Design review of a nanobody against a Nesterenkonia OmpR/PhoB-type domain-containing protein

Target sequence: MTETAPEVADDDYSLSMRTRSGELEIVGNEVRLPEPHQEPIRLAPGPLALMRVLVKAQGAVLSRNHLLTVLPHCGSEHALEMWVSRLRRSLPDPEMVKTVVKRGYRLAV

Starting nanobody: QLQLVESGGGLVQAGGSMRLSCAASRNITSYYIGWHRQAPGKQRELVAKIHGRSTTYADSVKGRFTISRDNTKNTVYLQMNSLKVEDTAVYYCAAASLRTAEVYWGQGTQVTVSS

Folding the sequences together gives this model.
Amino acid sequence: MTETAPEVADDDYSLSMRTRSGELEIVGNEVRLPEPHQEPIRLAPGPLALMRVLVKAQGAVLSRNHLLTVLPHCGSEHALEMWVSRLRRSLPDPEMVKTVVKRGYRLAV
Amino acid sequence: QLQLVESGGGLVQAGGSMRLSCAASRNITSYYIGWHRQAPGKQRELVAKIHGRSTTYADSVKGRFTISRDNTKNTVYLQMNSLKVEDTAVYYCAAASLRTAEVYWGQGTQVTVSS
């Protein structure tokens, strides 16, 4: 089994999560923040896959090994760190993605 | 409560081949399944993973290792060819889904590659 397909949301094209400011939504490759003047944020496939997994976790901490198991085409801790960095740079507030020391990552919104 | 049991490890000479199996206690079709390994004194690292038809390999094993699954047997395999001394480690099977924050791990199977 050598065929590789890009990440496609096979169970949810649209995801949402409650935040302090309202609903955060992911529709396709766009993150829509609840703030009234915030433009939607388009994410590249890696950061998008990461963001989707973090939103599905609804703020729970996901371990590095959990993330490495579920993120398509992410094959090392170094690659994961690069994906986290790229996601942070794409968001208006990088603190939305929290490192929980010795445990993993979570979405803090 | 998904249980995973690895088998197939042992001693092999460099250049040799070995196949690891990961037997699951229930259907794993919807799970992301990964093989990880941990050499003495090193951190556990991803080796290969499979979900549906999608596979991903660590750079250090590309072209030498192949992950596959047999859903009728609830089993995932790791075929390891052209083994090197550096492949010596305990190999762990992991299963995760996007629906929870849990990862299920097997107990591991030792692979020792001698020169």
């Amino acid at each position: 089994m050598t065929e590789t397909a890009p990440e496609v949301a096979d169970d949810d094209y649209s995801l949402s999560m409650r935040t302090r400011s309202g609903e955060l939504e992911i529709v396709g490759n766009e993150v829509r923040l609840p703030e009234p003047h915030q433009e939607p944020i388009r994410l590249a496939p890696g950061p998008l896959a990461l963001m989707r997994v973090l939103v599905k976790a609804q703020g729970a901490v996901l371990s590095r090994n959990h993330l490495l198991t579920v993120l398509p085409h992410c094959g090392s801790e170094h690659a994961l760190e690069m994906w986290v960095s790229r996601l942070r740079r794409s968001l208006p507030d990088p603190e939305m993605v929290k490192t929980v020391v010795k445990r993993g990552y979570r979405l803090a919104v | 409560q998904l249980q995973l049991v690895e088998s197939g490890g042992g001693l092999v000479q460099a250049g040799g081949s070995m196949r690891l199996s990961c037997a699951a206690s229930r259907n794993i079709t919807s799970y992301y399944i990964g093989w990880h390994r941990q050499a003495p004194g090193k951190q556990r690292e991803l080796v290969a993973k499979i979900h549906g038809r999608s596979t991903t390999y660590a750079d250090s094993v590309k072209g030498r290792f192949t992950i596959s699954r047999d859903n009728t047997k609830n089993t995932v395999y790791l075929q390891m060819n052209s083994l090197k001394v550096e492949d010596t480690a305990v190999y762990y099977c992991a299963a995760a889904s996007l629906r929870t924050a849990e990862v299920y791990w097997g107990q591991g199977t030792q692979v020792t590659v001698s020169s």

The site centred on the target's helical residues N65, H66 and L68 to V70, flanked by the loop from L71 to G75 and by helical V53 and K56. Both chains are numbered sequentially, with no antibody numbering scheme. Every structure and binding outcome here was computed rather than measured. All mutations were in the binder, each variant being made from the baseline, the best design up to that point.

S54G with T55I compromised predicted affinity. These CDR2 residues had only grazed the target's T4 and M1, respectively, yet the variant could not be placed reliably on the target. Such faint contacts did not explain the loss.

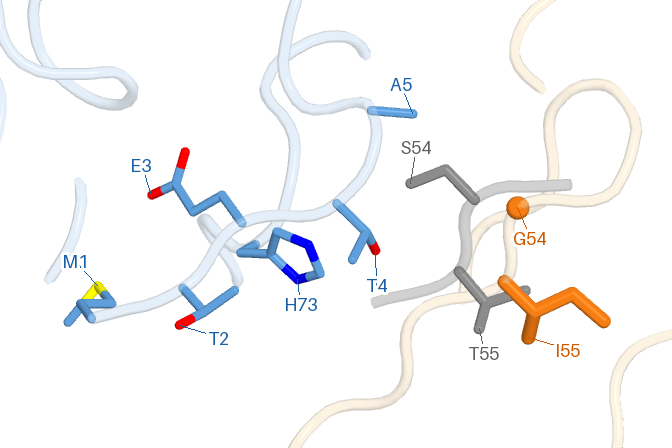
S54G and T55I near target M1 to A5 and H73, with old side chains gray, new ones orange and target residues blue. Here and below, any dashes link polar atoms that lie close in one sampled model; the description keeps to bonds found in a majority of the models.

The binder bearing R99E and T100E was predicted to engage the target more tightly, and became the baseline. In CDR3, R99 had lacked a steady partner, whereas E99 formed a salt bridge with target K56. Position 100 only brushed target H66 before and after. Reversing a positive charge near a lysine probably helped, though neither mutation was tested alone.

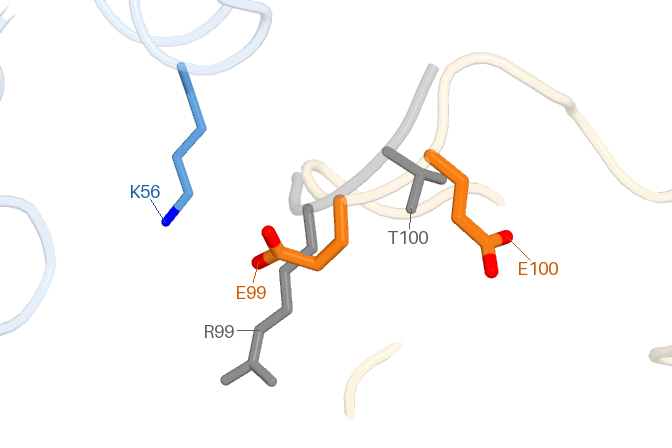
R99E and T100E with target K56.

The computed outcome of Y32P with L98F was a loss of binding. CDR1 position 32 still lay against target T69 and V70, and CDR3 position 98 against V53, K56 and V70, but the binder's A101 lost its backbone hydrogen bond to target H66. Either the rigid proline or the larger phenylalanine may have shifted CDR3.

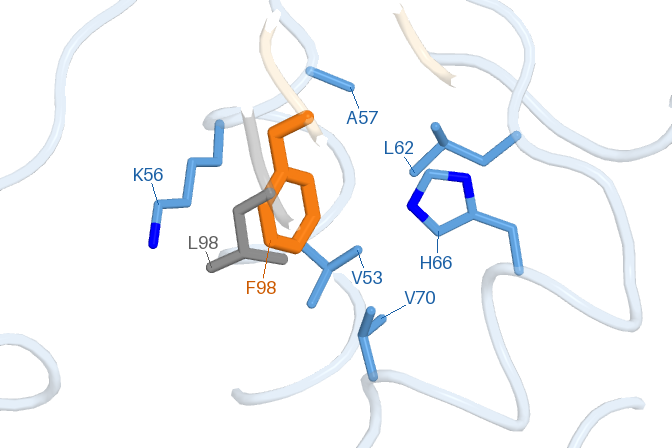
L98F among target V53, K56, H66 and V70.

When T56I was introduced, predicted binding declined sharply. T56 in CDR2 had rested against target H73 and hydrogen-bonded to its backbone, while the variant had no dependable pose. Isoleucine is branched like threonine but lacks the hydroxyl, which suggested that this target loop needed a polar partner.

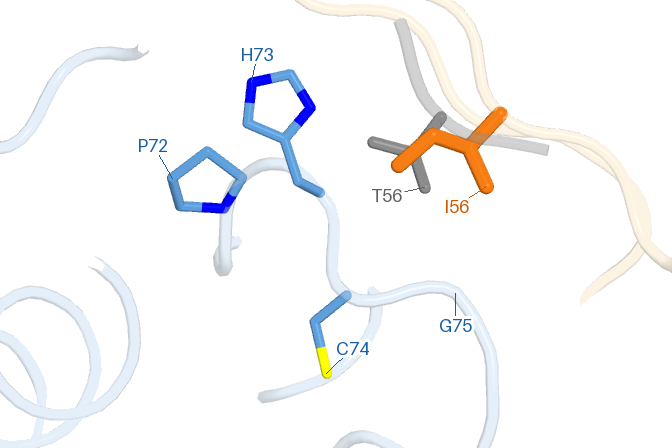
T56I beside target P72 to G75.

In the model, T56D appeared to leave the binder no better or worse at binding, and it was not kept. Aspartate preserved both of threonine's interactions with target H73 and added a hydrogen bond to that residue. The cost of stripping water from a carboxylate may have offset the new bond.

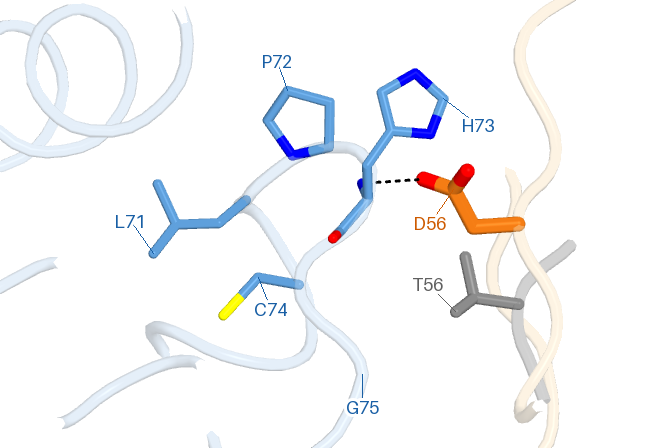
T56D beside target L71 to G75.

Modelled binding after G34T moved steeply downward. G34 in CDR1 had made only glancing contact with target T69, and no convincing complex emerged with threonine. Glycine's lack of a side chain probably left room for the target helix, although an effect on the nanobody's fold was also possible.

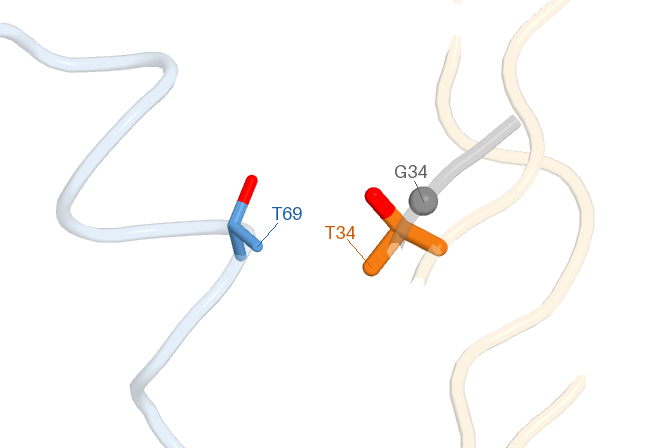
G34T with target T69.

Predicted affinity was severely compromised by T56F with Y57W. F56 lay against target H73 and G75 but gave up the hydrogen bond to the H73 backbone, while its CDR2 neighbour at 57 had no stable target contact in either form. This fitted a need for polarity at 56, though the tryptophan could have contributed.

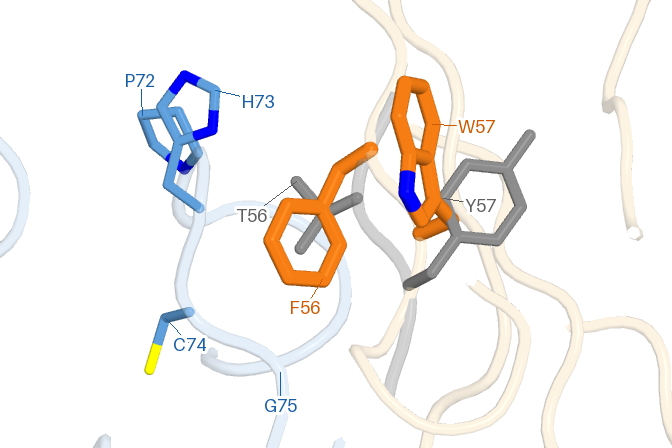
T56F and Y57W near target P72 to G75.

With A96Y, the binder was expected to engage the target far less tightly than the baseline did. The methyl group of A96 in CDR3 had sat against target H66 and T69, and the variant found no reliable placement. A tyrosine ring was probably too large for a position so close to the helix.

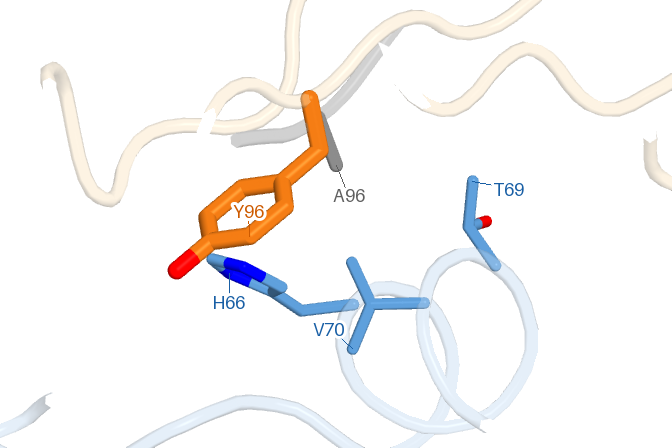
A96Y laid onto the earlier design's pose, with target H66, T69 and V70.

A94L with S97Q brought no real change in predicted binding, and the baseline stood. In CDR3, L94 reached target N65 and T69, where alanine had only skimmed T69. Q97 kept the backbone hydrogen bond to target H66. Elsewhere, the binder's T56 lost its bond to the target's H73 backbone, A96 its contact with target T69, and L98 its contact with target V53. New packing seemed to have been traded for old.

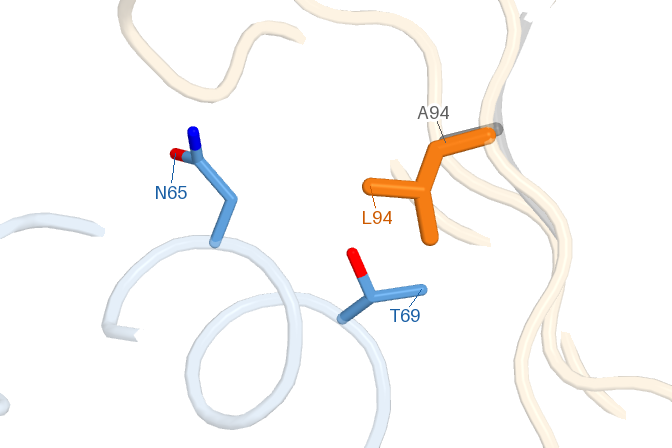
A94L with target N65 and T69.

On introducing K49Y, computed binding declined drastically. K49 in CDR2 had touched target T69 and hydrogen-bonded to the backbone of L68, L71 and C74, where the helix gives way to the loop. With tyrosine, the pose was uncertain. A lysine's charged amino group suits a cluster of backbone carbonyls, and a bulky phenol presumably could not take its place.

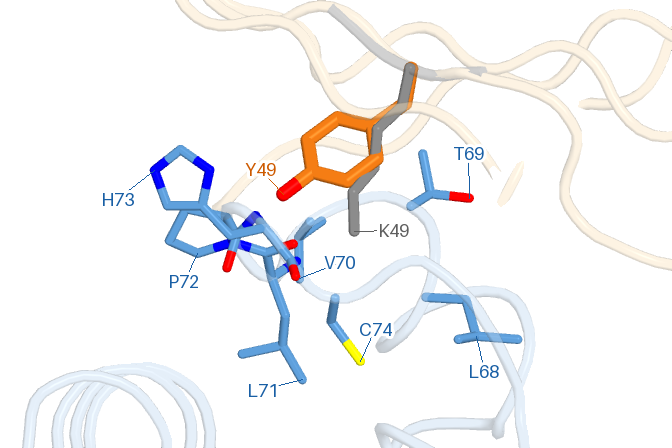
K49Y laid onto the earlier design's pose, with target L68 to C74.

In the model, T56E with A101P appeared to make a better binder, and both were carried forward. E56 retained the hydrogen bond to the target's H73 backbone and extended its packing to P72. P101 in CDR3 kept the backbone bond to target H66 and gained contact with A60. Glutamate's reach and proline's stiffening of the loop were both plausible causes, and this variant did not separate them.

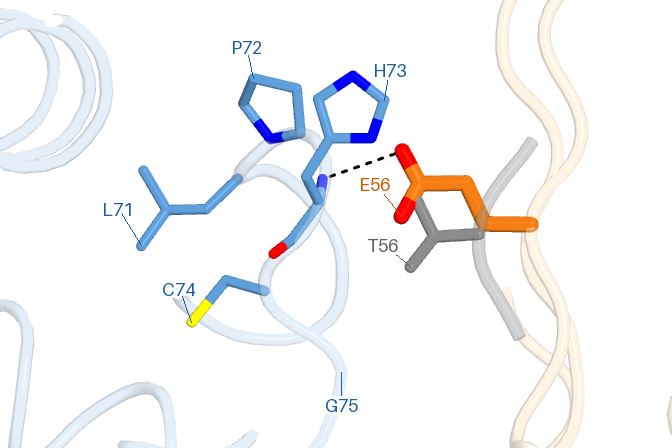
T56E beside target L71 to G75.

After V103T, modelled binding moved upward, and this variant became the baseline. V103 in CDR3 had simply leaned on target H66, whereas threonine hydrogen-bonded to it. Exchanging a methyl for a hydroxyl likely gave the histidine a polar partner with little change in shape.

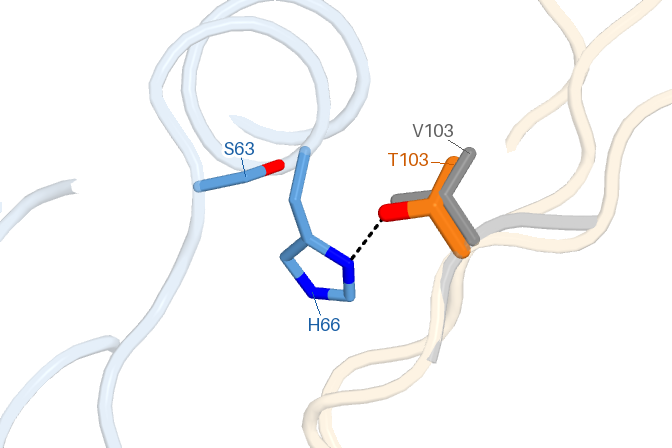
V103T with target S63 and H66.

L98F on its own compromised predicted affinity. Leucine had fitted against target V53, K56 and V70, but phenylalanine kept only V53 and V70. The flat ring apparently matched this patch less well than a branched chain. Losing K56 was unlikely to be the whole explanation, since that contact had survived in the earlier pairing with Y32P, which also fared worse.

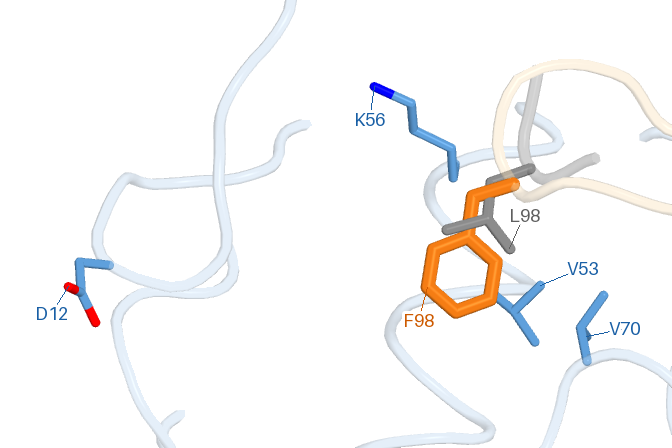
L98F among target D12, V53, K56 and V70.

The binder carrying L98F and E99D was predicted to hold the target less tightly than the baseline did. F98 again lost contact with target K56, while D99 maintained the salt bridge to it. Since L98F alone had been unfavorable, the ring was the likely cause, and the shorter acid did not rescue it.

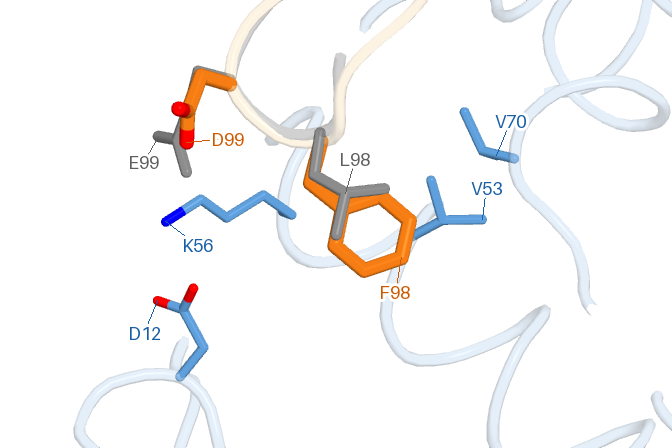
L98F and E99D with target D12, V53, K56 and V70.

The modelled result of K49F with P101M was a large loss of binding. K49 had bonded to the target backbone and P101 had met target A60 and H66, but the variant yielded no trustworthy pose. Phenylalanine's side chain cannot donate hydrogen bonds, so the result echoed K49Y, though removing the proline may have added to it.

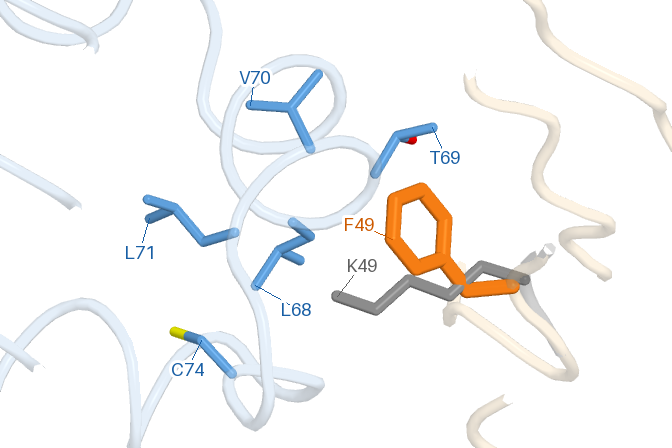
K49F laid onto the earlier design's pose, with target L68 to L71 and C74.

When Y32Q and K49E were introduced together, predicted binding fell sharply. No credible complex remained to show what became of Y32's packing on target T69 and V70, or of K49's backbone bonds. A carboxylate would be expected to repel the carbonyl oxygens that lysine had satisfied, but the loss of the aromatic ring at 32 could also have mattered.

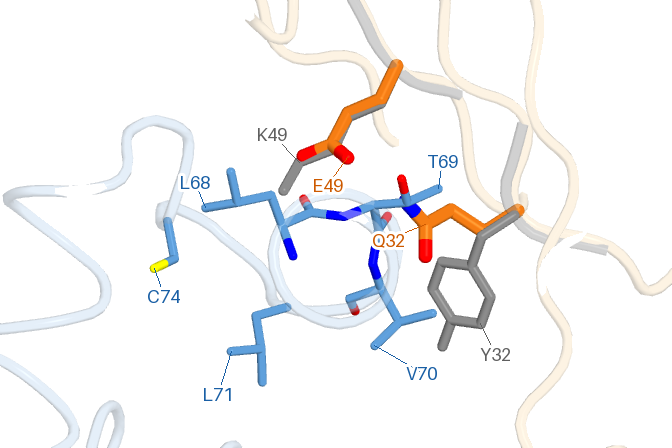
Y32Q and K49E laid onto the earlier design's pose, with target L68 to L71 and C74.

The best design combined T56E, R99E, T100E, A101P and V103T. It was predicted to bind far better than the starting nanobody, with a confidently modelled interface.

Final nanobody: QLQLVESGGGLVQAGGSMRLSCAASRNITSYYIGWHRQAPGKQRELVAKIHGRSTEYADSVKGRFTISRDNTKNTVYLQMNSLKVEDTAVYYCAAASLEEPETYWGQGTQVTVSS

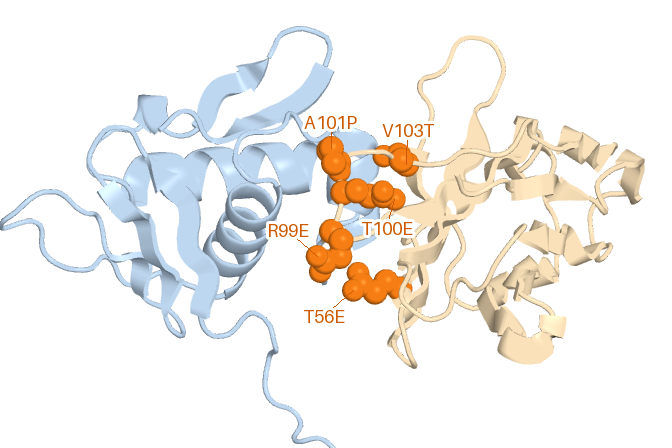
The final complex, with the target pale blue, the binder pale orange and the side chains that differ from the start as orange spheres.

Along the target's helix end and loop, the predictions favored a binder with lysine at 49, bonding to the backbone of target L68, L71 and C74. They also favored a polar residue at 56 facing target H73, where threonine and aspartate were comparable and glutamate was part of an improved pair. In CDR3 they favored leucine at 98 against target V53, K56 and V70, and threonine at 103 for target H66. An acid at 99 opposite target K56 and proline at 101 near target A60 were supported too, though their gains came only in paired mutations. The binder's Y32 and framework residues H36, L46 and W105 completed the interface, but none was varied alone.

The predictions argued against replacing the binder's K49, enlarging G34 or A96, or placing a hydrophobic side chain at 56 or phenylalanine at 98. Overall, they favored small residues close to the target helix and well-matched polar partners around it.